Editing an antibody Fv against a Snodgrassella DUF2158 domain-containing protein

Target sequence: MNYPNGDEIRAGDILGLEGGMTGLVLCSFDSKDYLPEFDYEFWIDTCKTGIMVDTDVAGLIHYSEPNSNFKLLKRKSKNSLNTSVF

Starting Fv: VH: QVQLQESGPGLVKPSETLSLTCTVSGSSLRRFVVHWVRQPPGKGLEGLGVIWANGRTDYNSALMSRVTISKDNSKSQVSLKMSSLTAADTAVYYCARMIQPLGMDVWGQGTTVTVSS VL: DIQMTQSPSSLSASLGDRVTISCSASQGISNYLNWYQQKPDGTVKLLIYYASNLFSGVPSRFSGSGSGTDYTLTISSLQPEDIATYYCQQSNSFPYTFGGGTKLEIK

Predicted starting complex, target first:
């Protein structure tokens, strides 16, 4: 799954979303790219494709399709993220 | 394993205020969107309201003057208060987590509330 | 508010039967339609989300279909453990409203 400009969405990205909401990308199912504490094996059976995002307003959202509102706000390495939140 | 469990008084009198608690285990409540849903005897499911991850609330418009939802992240608890009870408020009360677009993927077992003199 | 009309309200079927339950919304809900199973003991579980996606751990005899305002839950071969009340719910716009339920019984 990609941003509108064609760049790939990666686990650890901080997204801007509709209405000023923000979120942390926990997983990209398409690329098998996920944060260390994300339970990929549990979620892949249900979600199959797309991304799982932990948002500040709506909690967990699974996006199965690209969204024109996706905006990369910040990209962090997986090793620099505090996984205690998961 | 995420689990939700409702607790409350069981029997309450008309005109009093109902207080219910939903306890979240197996994950941080901070990230949850939690709905309250009730079911009167022999009837269907009715949504009461939601508390969003940021603590904002929205309510069923028919009930919004009587219902308050709040949360305490340190106790992993979501609370429901409903004032001015009548016999029509007799129901099983559920709390449920919402994940879009999955819907309500985790439900509590429900707690029965009877409003009677 | 979006009204959800569910039919039939009750249904009797034999083991192994194909069972179909309908749900109609008062306006388009863009496939934001979920199906829940409520067992006789009151336990509620998600079956189908976003009209046609099977939730993890749900038997493959359950399927969902539809679009726009008209949606269907199908059980391809009824099993004893499928005795329950089934509810549809739209999650397109708050308040998220439920259908009236379909009580499924064995003949």
């Amino acid at each position: 799954m990609n941003y509108p400009n064609g760049d790939e969405i990666r686990a650890g990205d901080i997204l801007g979303l509709e209405g000023g909401m923000t979120g942390l990308v926990l997983c990209s199912f398409d690329s098998k790219d996920y944060l260390p504490e994300f339970d990929y094996e549990f979620w892949i059976d249900t979600c199959k494709t797309g991304i799982m995002v932990d948002t500040d307003v709506a909690g967990l959202i699974h996006y199965s399709e690209p969204n024109s509102n996706f905006k990369l706000l910040k990209r962090k390495s997986k090793n620099s993220l505090n996984t205690s939140v998961f | 394993q995420v689990q939700l469990q409702e607790s409350g008084p069981g029997l309450v009198k008309p005109s009093e205020t109902l207080s219910l608690t939903c306890t979240v285990s197996g994950s941080s409540l901070r990230r949850f969107v939690v709905h309250w849903v009730r079911q009167p005897p022999g009837k269907g499911l009715e949504g009461l309201g939601v508390i969003w991850a940021n603590g904002r609330t929205d309510y069923n418009s028919a009930l919004m003057s009587r219902v308050t939802i709040s949360k305490d992240n340190s106790k992993s608890q979501v609370s429901l208060k409903m004032s001015s009870l009548t016999a029509a408020d007799t129901a099983v009360y559920y709390c449920a987590r919402m994940i879009q677009p999955l819907g309500m993927d985790v439900w509590g077992q429900g707690t029965t509330v009877t409003v009677s003199s | 508010d979006i009204q959800m009309t569910q039919s039939p309200s009750s249904l009797s079927a034999s083991l192994g039967d194909r069972v179909t339950i309908s749900c109609s919304a008062s306006q388009g809900i863009s496939n934001y339609l979920n199906w829940y199973q409520q067992k006789p003991d009151g336990t509620v579980k998600l079956l189908i989300y976003y009209a046609s996606n099977l939730f993890s751990g749900v038997p493959s005899r359950f399927s969902g279909s539809g679009s726009g305002t008209d949606y269907t839950l199908t059980i391809s071969s009824l099993q004893p453990e499928d005795i329950a009340t089934y509810y549809c719910q739209q999650s397109n716009s708050f308040p998220y409203t439920f259908g009236g339920g379909t009580k499924l019984e064995i003949k």

The site spans a target helix carrying W43, D45 and T46, and a strand-and-loop stretch from D54 to H62. Heavy R31 forms a salt bridge with target D54, while heavy V33, A53 and N54 meet target V57 and A58. Heavy CDR-H3 lies across target W43, T46, L60 and H62, and the light chain engages target D45 and T46.

All structures and binding effects here are computed, and none is measured. Numbering is sequential along each chain, and each trial modifies the incumbent, the best design so far.

The first trial, heavy S28->L + N54->D + L102->I, is expected to enhance affinity and becomes the incumbent. Heavy L28 now grazes target S84 and V85. Heavy D54 keeps its contact with target V57 and adds a backbone hydrogen bond to target D56, while heavy 102 shifts from target T46 to W43. Any of these could contribute.

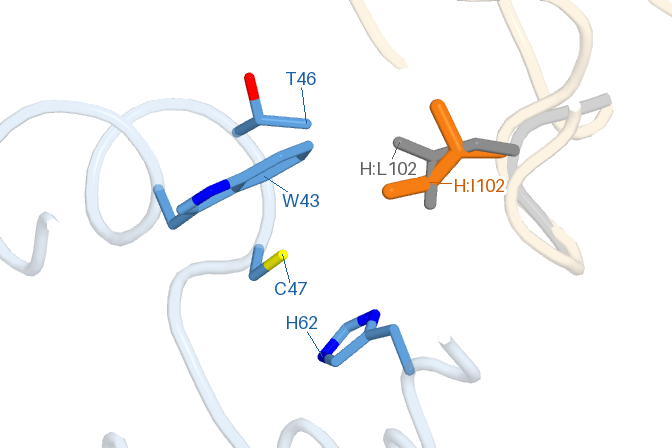
Heavy L102->I near target W43, T46 and H62, with the old side chain gray, the new one orange and target residues blue. Throughout, dashed lines are the polar contacts of just the one model drawn; a bond that most other predictions lack is treated as absent in the text.

Heavy V34->I + R56->K ranks higher and is carried forward. Neither new residue holds a lasting target contact, and heavy R56 only brushed target V57. Heavy R31 gains contact with target D56 but loses target F86 and its salt bridge, so the contacts leave the gain unexplained.

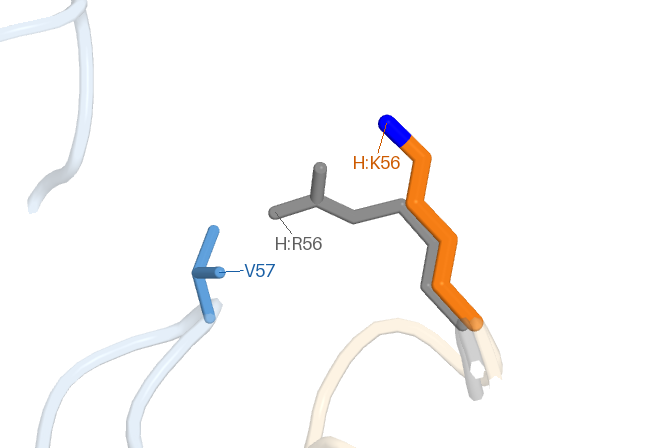
Heavy R56->K beside target V57.

Heavy I99->Y + light S56->V is expected to be a much weaker binder and is dropped. No reliable complex emerges. Tyrosine may crowd the spot where heavy I99 rests on target W43 and L60, or valine may suit the polar setting of light S56, near the target F42 and T46 backbone, less well.

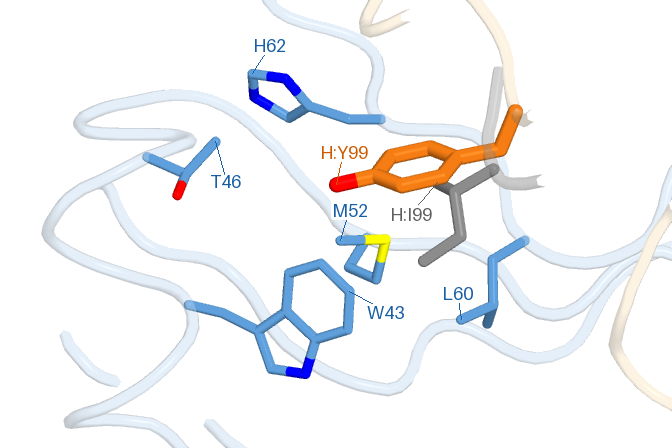
Heavy I99->Y with target W43, L60 and H62.

With heavy M98->F + light S93->N, the design ranks higher and takes over as incumbent. Neither position engages the target consistently, before or after, but the heavy R31 salt bridge to target D54 returns. The effect may be indirect, through loop support.

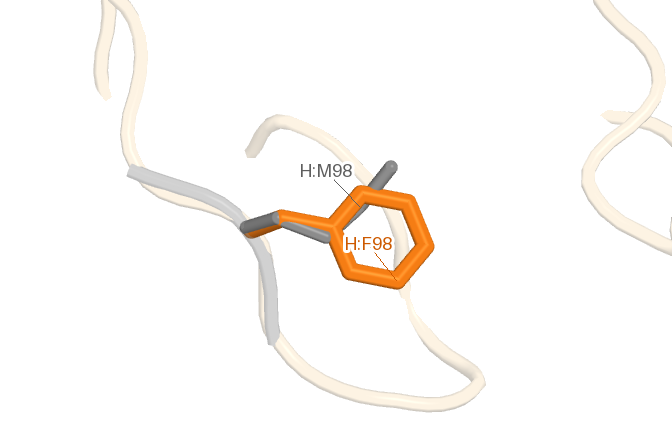
Heavy M98->F, with no target residue close enough to draw.

Heavy D54->V + P101->I + light S56->G ranks far lower and is discarded. Previously, heavy D54 touched target D56 and V57, heavy P101 lay against target H62, and light S56 met target F42 and T46. The pose is now uncertain. Removing a proline and adding a glycine could loosen the loops, but no single edit can be blamed.

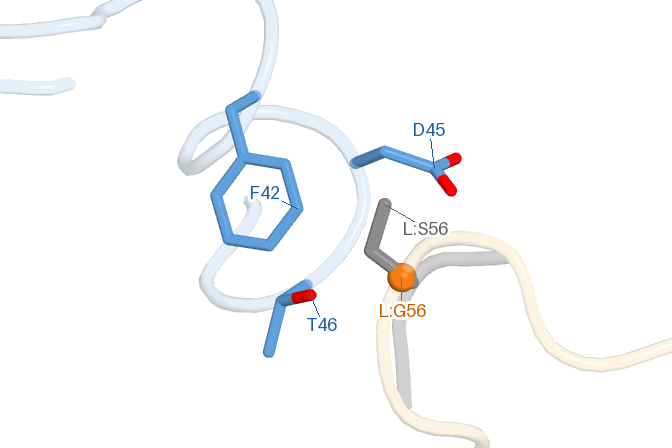
Light S56->G near target F42, D45 and T46.

Heavy R31->Y is expected to reduce affinity, so the incumbent stays. Tyrosine still touches target D54, but loses the salt bridge, the hydrogen bond to that residue's backbone and the contact with target D56. A neutral ring seems a poor substitute for arginine beside these aspartates.

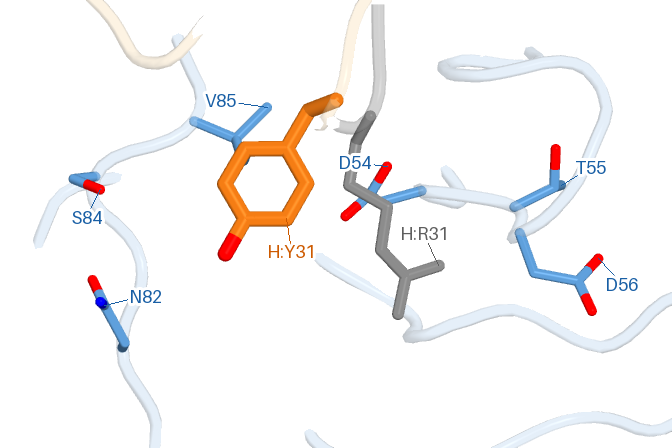
Heavy R31->Y with target D54, T55 and D56.

Heavy V33->P ranks lower and is set aside. Proline keeps the contact with target A58, yet heavy A53 no longer nestles against target V57, and a backbone hydrogen bond to target L60 passes from heavy Q100 to heavy R31. Proline's constrained backbone may disturb the surrounding fit.

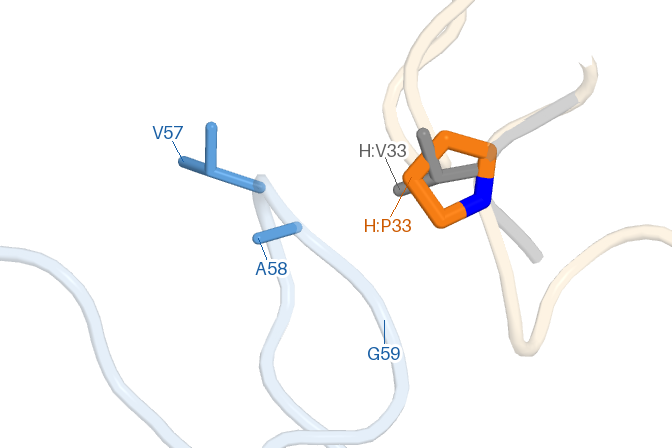
Heavy V33->P beside target V57, A58 and G59.

Heavy I102->T + D105->R is expected to reduce affinity sharply and is not kept. Heavy I102 lay against target W43, with heavy D105 at its edge, and the variant cannot be placed reliably. A smaller, polar threonine and a long, charged arginine may each suit that aromatic surface poorly.

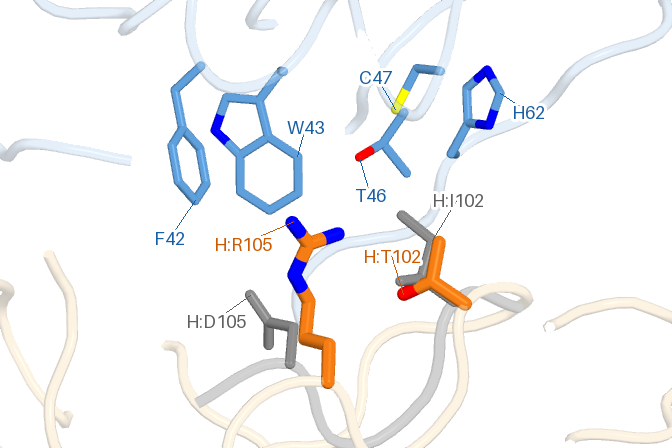
Heavy I102->T + D105->R around target W43 and T46.

Heavy A53->E ranks far lower, leaving the incumbent in place. Alanine sits against target V57, close enough for their backbones to hydrogen-bond. Glutamate yields no dependable pose, plausibly because it brings bulk and negative charge to a tight spot near target D54 and D56.

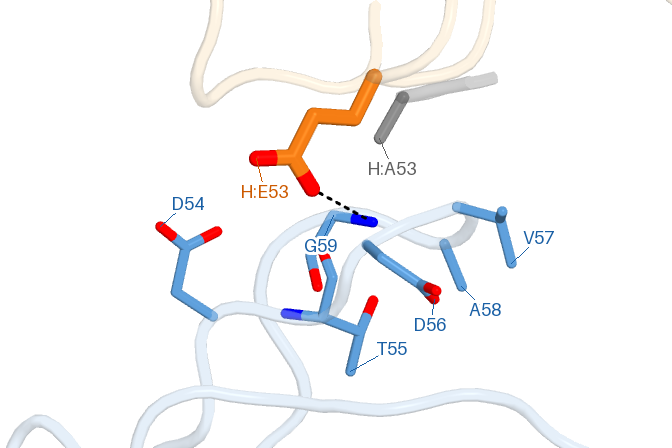
Heavy A53->E facing target D54, D56 and V57.

Heavy D105->L is expected to be a stronger binder and becomes the incumbent. Where aspartate only skimmed target W43, leucine settles against it. Replacing a carboxylate with hydrocarbon beside the indole probably outweighs the contacts lost elsewhere, including the heavy Q100 backbone bond to target L60.

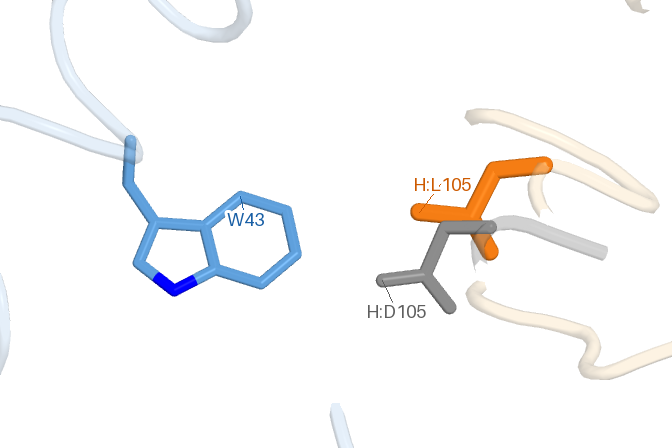
Heavy D105->L next to target W43.

Light Y49->F, a framework edit, is expected to enhance affinity and is retained. The ring stays against target T46, while the hydrogen bond to its backbone disappears. Perhaps that bond did not repay the cost of taking the hydroxyl out of water.

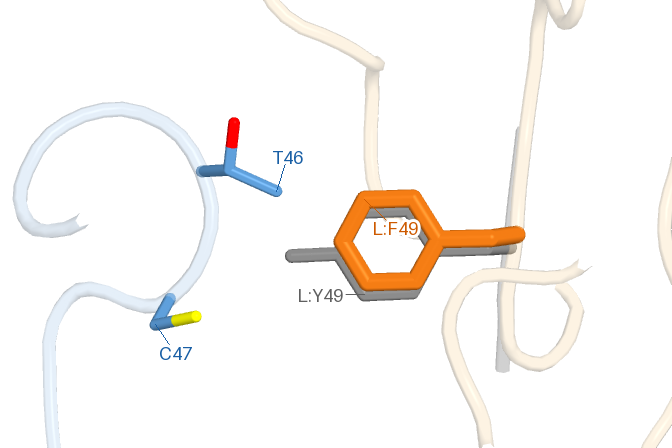
Light Y49->F with target T46 and C47.

Heavy R31->L + L105->Y ranks lower and is dropped. Heavy Y105 reaches target F42 as well as W43, but heavy L31 makes only glancing contacts, giving up the salt bridge to target D54 and hydrogen bonds to the target T55 and D56 backbone. That loss is the likelier cause, though the edits are not separated.

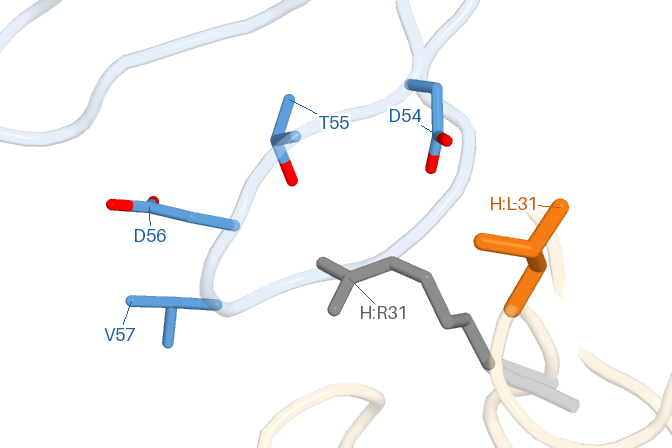
Heavy R31->L near target D54, T55 and D56.

Heavy R31->Y, now tried on the updated incumbent, is expected to be a weaker binder and is rejected. Tyrosine lies against target V85, abandoning arginine's polar network with target D54, T55 and D56. The preference for arginine thus holds in both backgrounds.

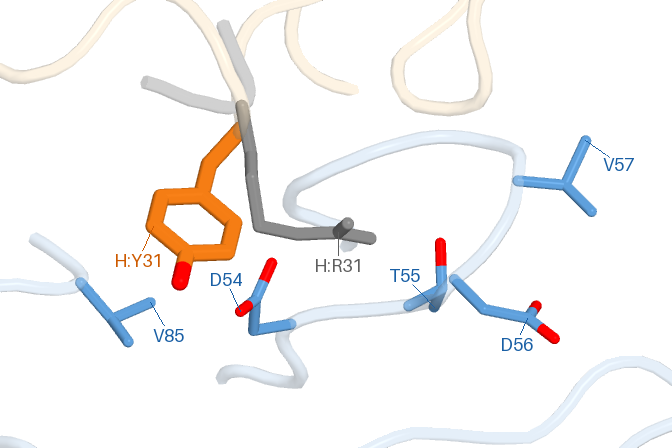
Heavy R31->Y with target D54, D56 and V85.

Heavy K56->R ranks about the same, and the incumbent keeps lysine. Arginine merely restores a faint touch on target V57. This suggests that heavy V34->I drove the earlier paired gain, although the background has since changed.

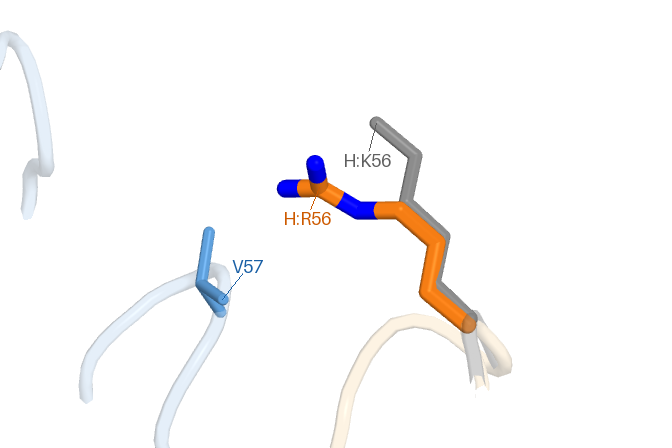
Heavy K56->R beside target V57.

For heavy R31->W + L105->F, affinity is expected to fall steeply, and neither edit is kept. Heavy F105 contacts target W43, as leucine did. Heavy W31 touches target D54 without the salt bridge or the hydrogen bonds to the target backbone. This fits the other arginine replacements, though phenylalanine may add its own penalty.

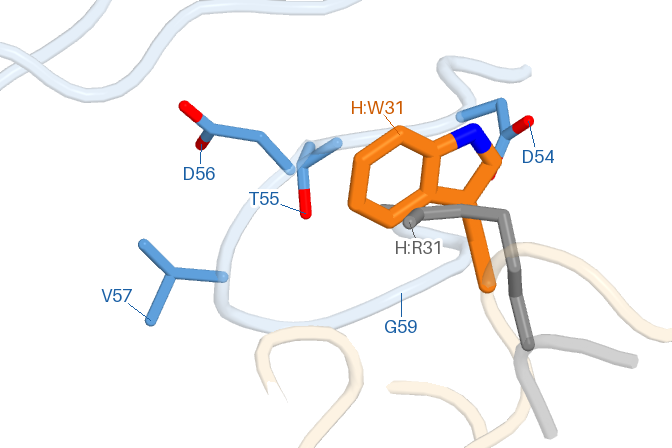
Heavy R31->W with target D54, T55 and D56.

Heavy V33->L + W52->M ranks far lower and is discarded. Heavy L33 still meets target A58, while heavy 52 loses its slight contact there and only brushes target V57. Heavy R31 also loses its hydrogen bonds to the target T55 and D56 backbone, suggesting that the altered side chains shift how this loop is held.

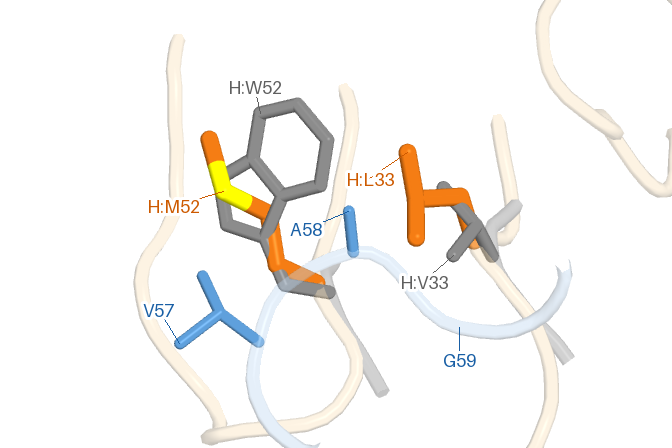
Heavy V33->L + W52->M near target V57, A58 and G59.

Heavy P101->Q + I102->Y is expected to be a much weaker binder, and the incumbent stands. Heavy Y102 keeps the contact with target T46 that isoleucine now makes, and hydrogen-bonds to target H62. However, heavy Q101 only grazes that histidine, heavy Q100 loses its backbone bond to it, and light F55 leaves target T46. The new bond seems to come at the expense of the fit around CDR-H3.

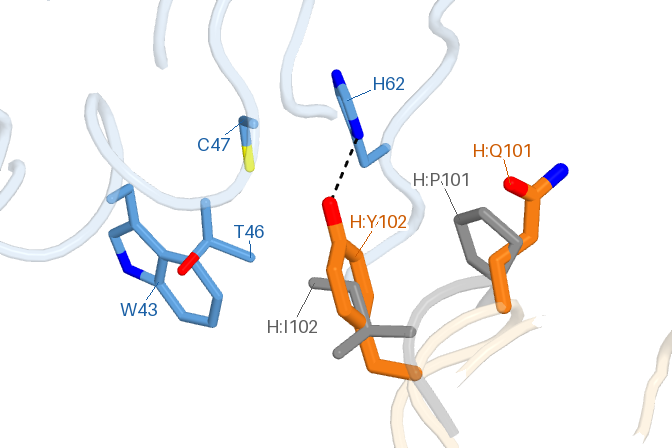
Heavy P101->Q + I102->Y with target W43, T46 and H62.

The best design overall carries heavy S28->L + V34->I + N54->D + R56->K + M98->F + L102->I + D105->L and light Y49->F + S93->N. It ranks far higher than the start, with a confidently predicted interface.

Final Fv: VH: QVQLQESGPGLVKPSETLSLTCTVSGSLLRRFVIHWVRQPPGKGLEGLGVIWADGKTDYNSALMSRVTISKDNSKSQVSLKMSSLTAADTAVYYCARFIQPIGMLVWGQGTTVTVSS VL: DIQMTQSPSSLSASLGDRVTISCSASQGISNYLNWYQQKPDGTVKLLIFYASNLFSGVPSRFSGSGSGTDYTLTISSLQPEDIATYYCQQSNNFPYTFGGGTKLEIK

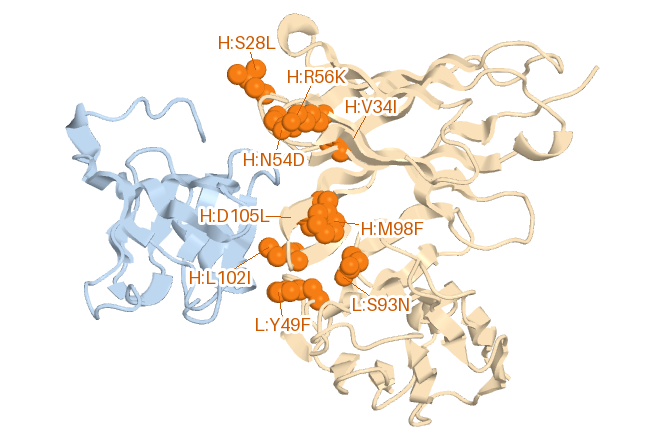
The whole final complex, with the target pale blue, the binder pale orange and side chains that differ from the start as orange spheres.

The predictions favor a binder that meets the target's acidic stretch with positive charge and its helix with nonpolar side chains. Arginine at heavy 31 pairs with target D54 and hydrogen-bonds to the adjacent backbone, and every variant lacking it ranks lower. Target V57 and A58 appear to want compact neighbors, alanine at heavy 53 and valine at heavy 33. Target W43 and T46 are covered by aliphatic heavy I99, I102 and L105 and aromatic light F49 and F55, with heavy L105 and light F49 each supported by a single-edit trial. Heavy Q100 and P101 hold target H62, heavy R30 rests on target V85 and F86, and light S56 hydrogen-bonds to target D45.

The predictions argue against tyrosine at heavy 31, glutamate at heavy 53, proline at heavy 33 and aspartate at heavy 105. Bulkier or more polar residues at heavy 99, 101 and 102 also look unfavorable, though that evidence comes only from combined edits.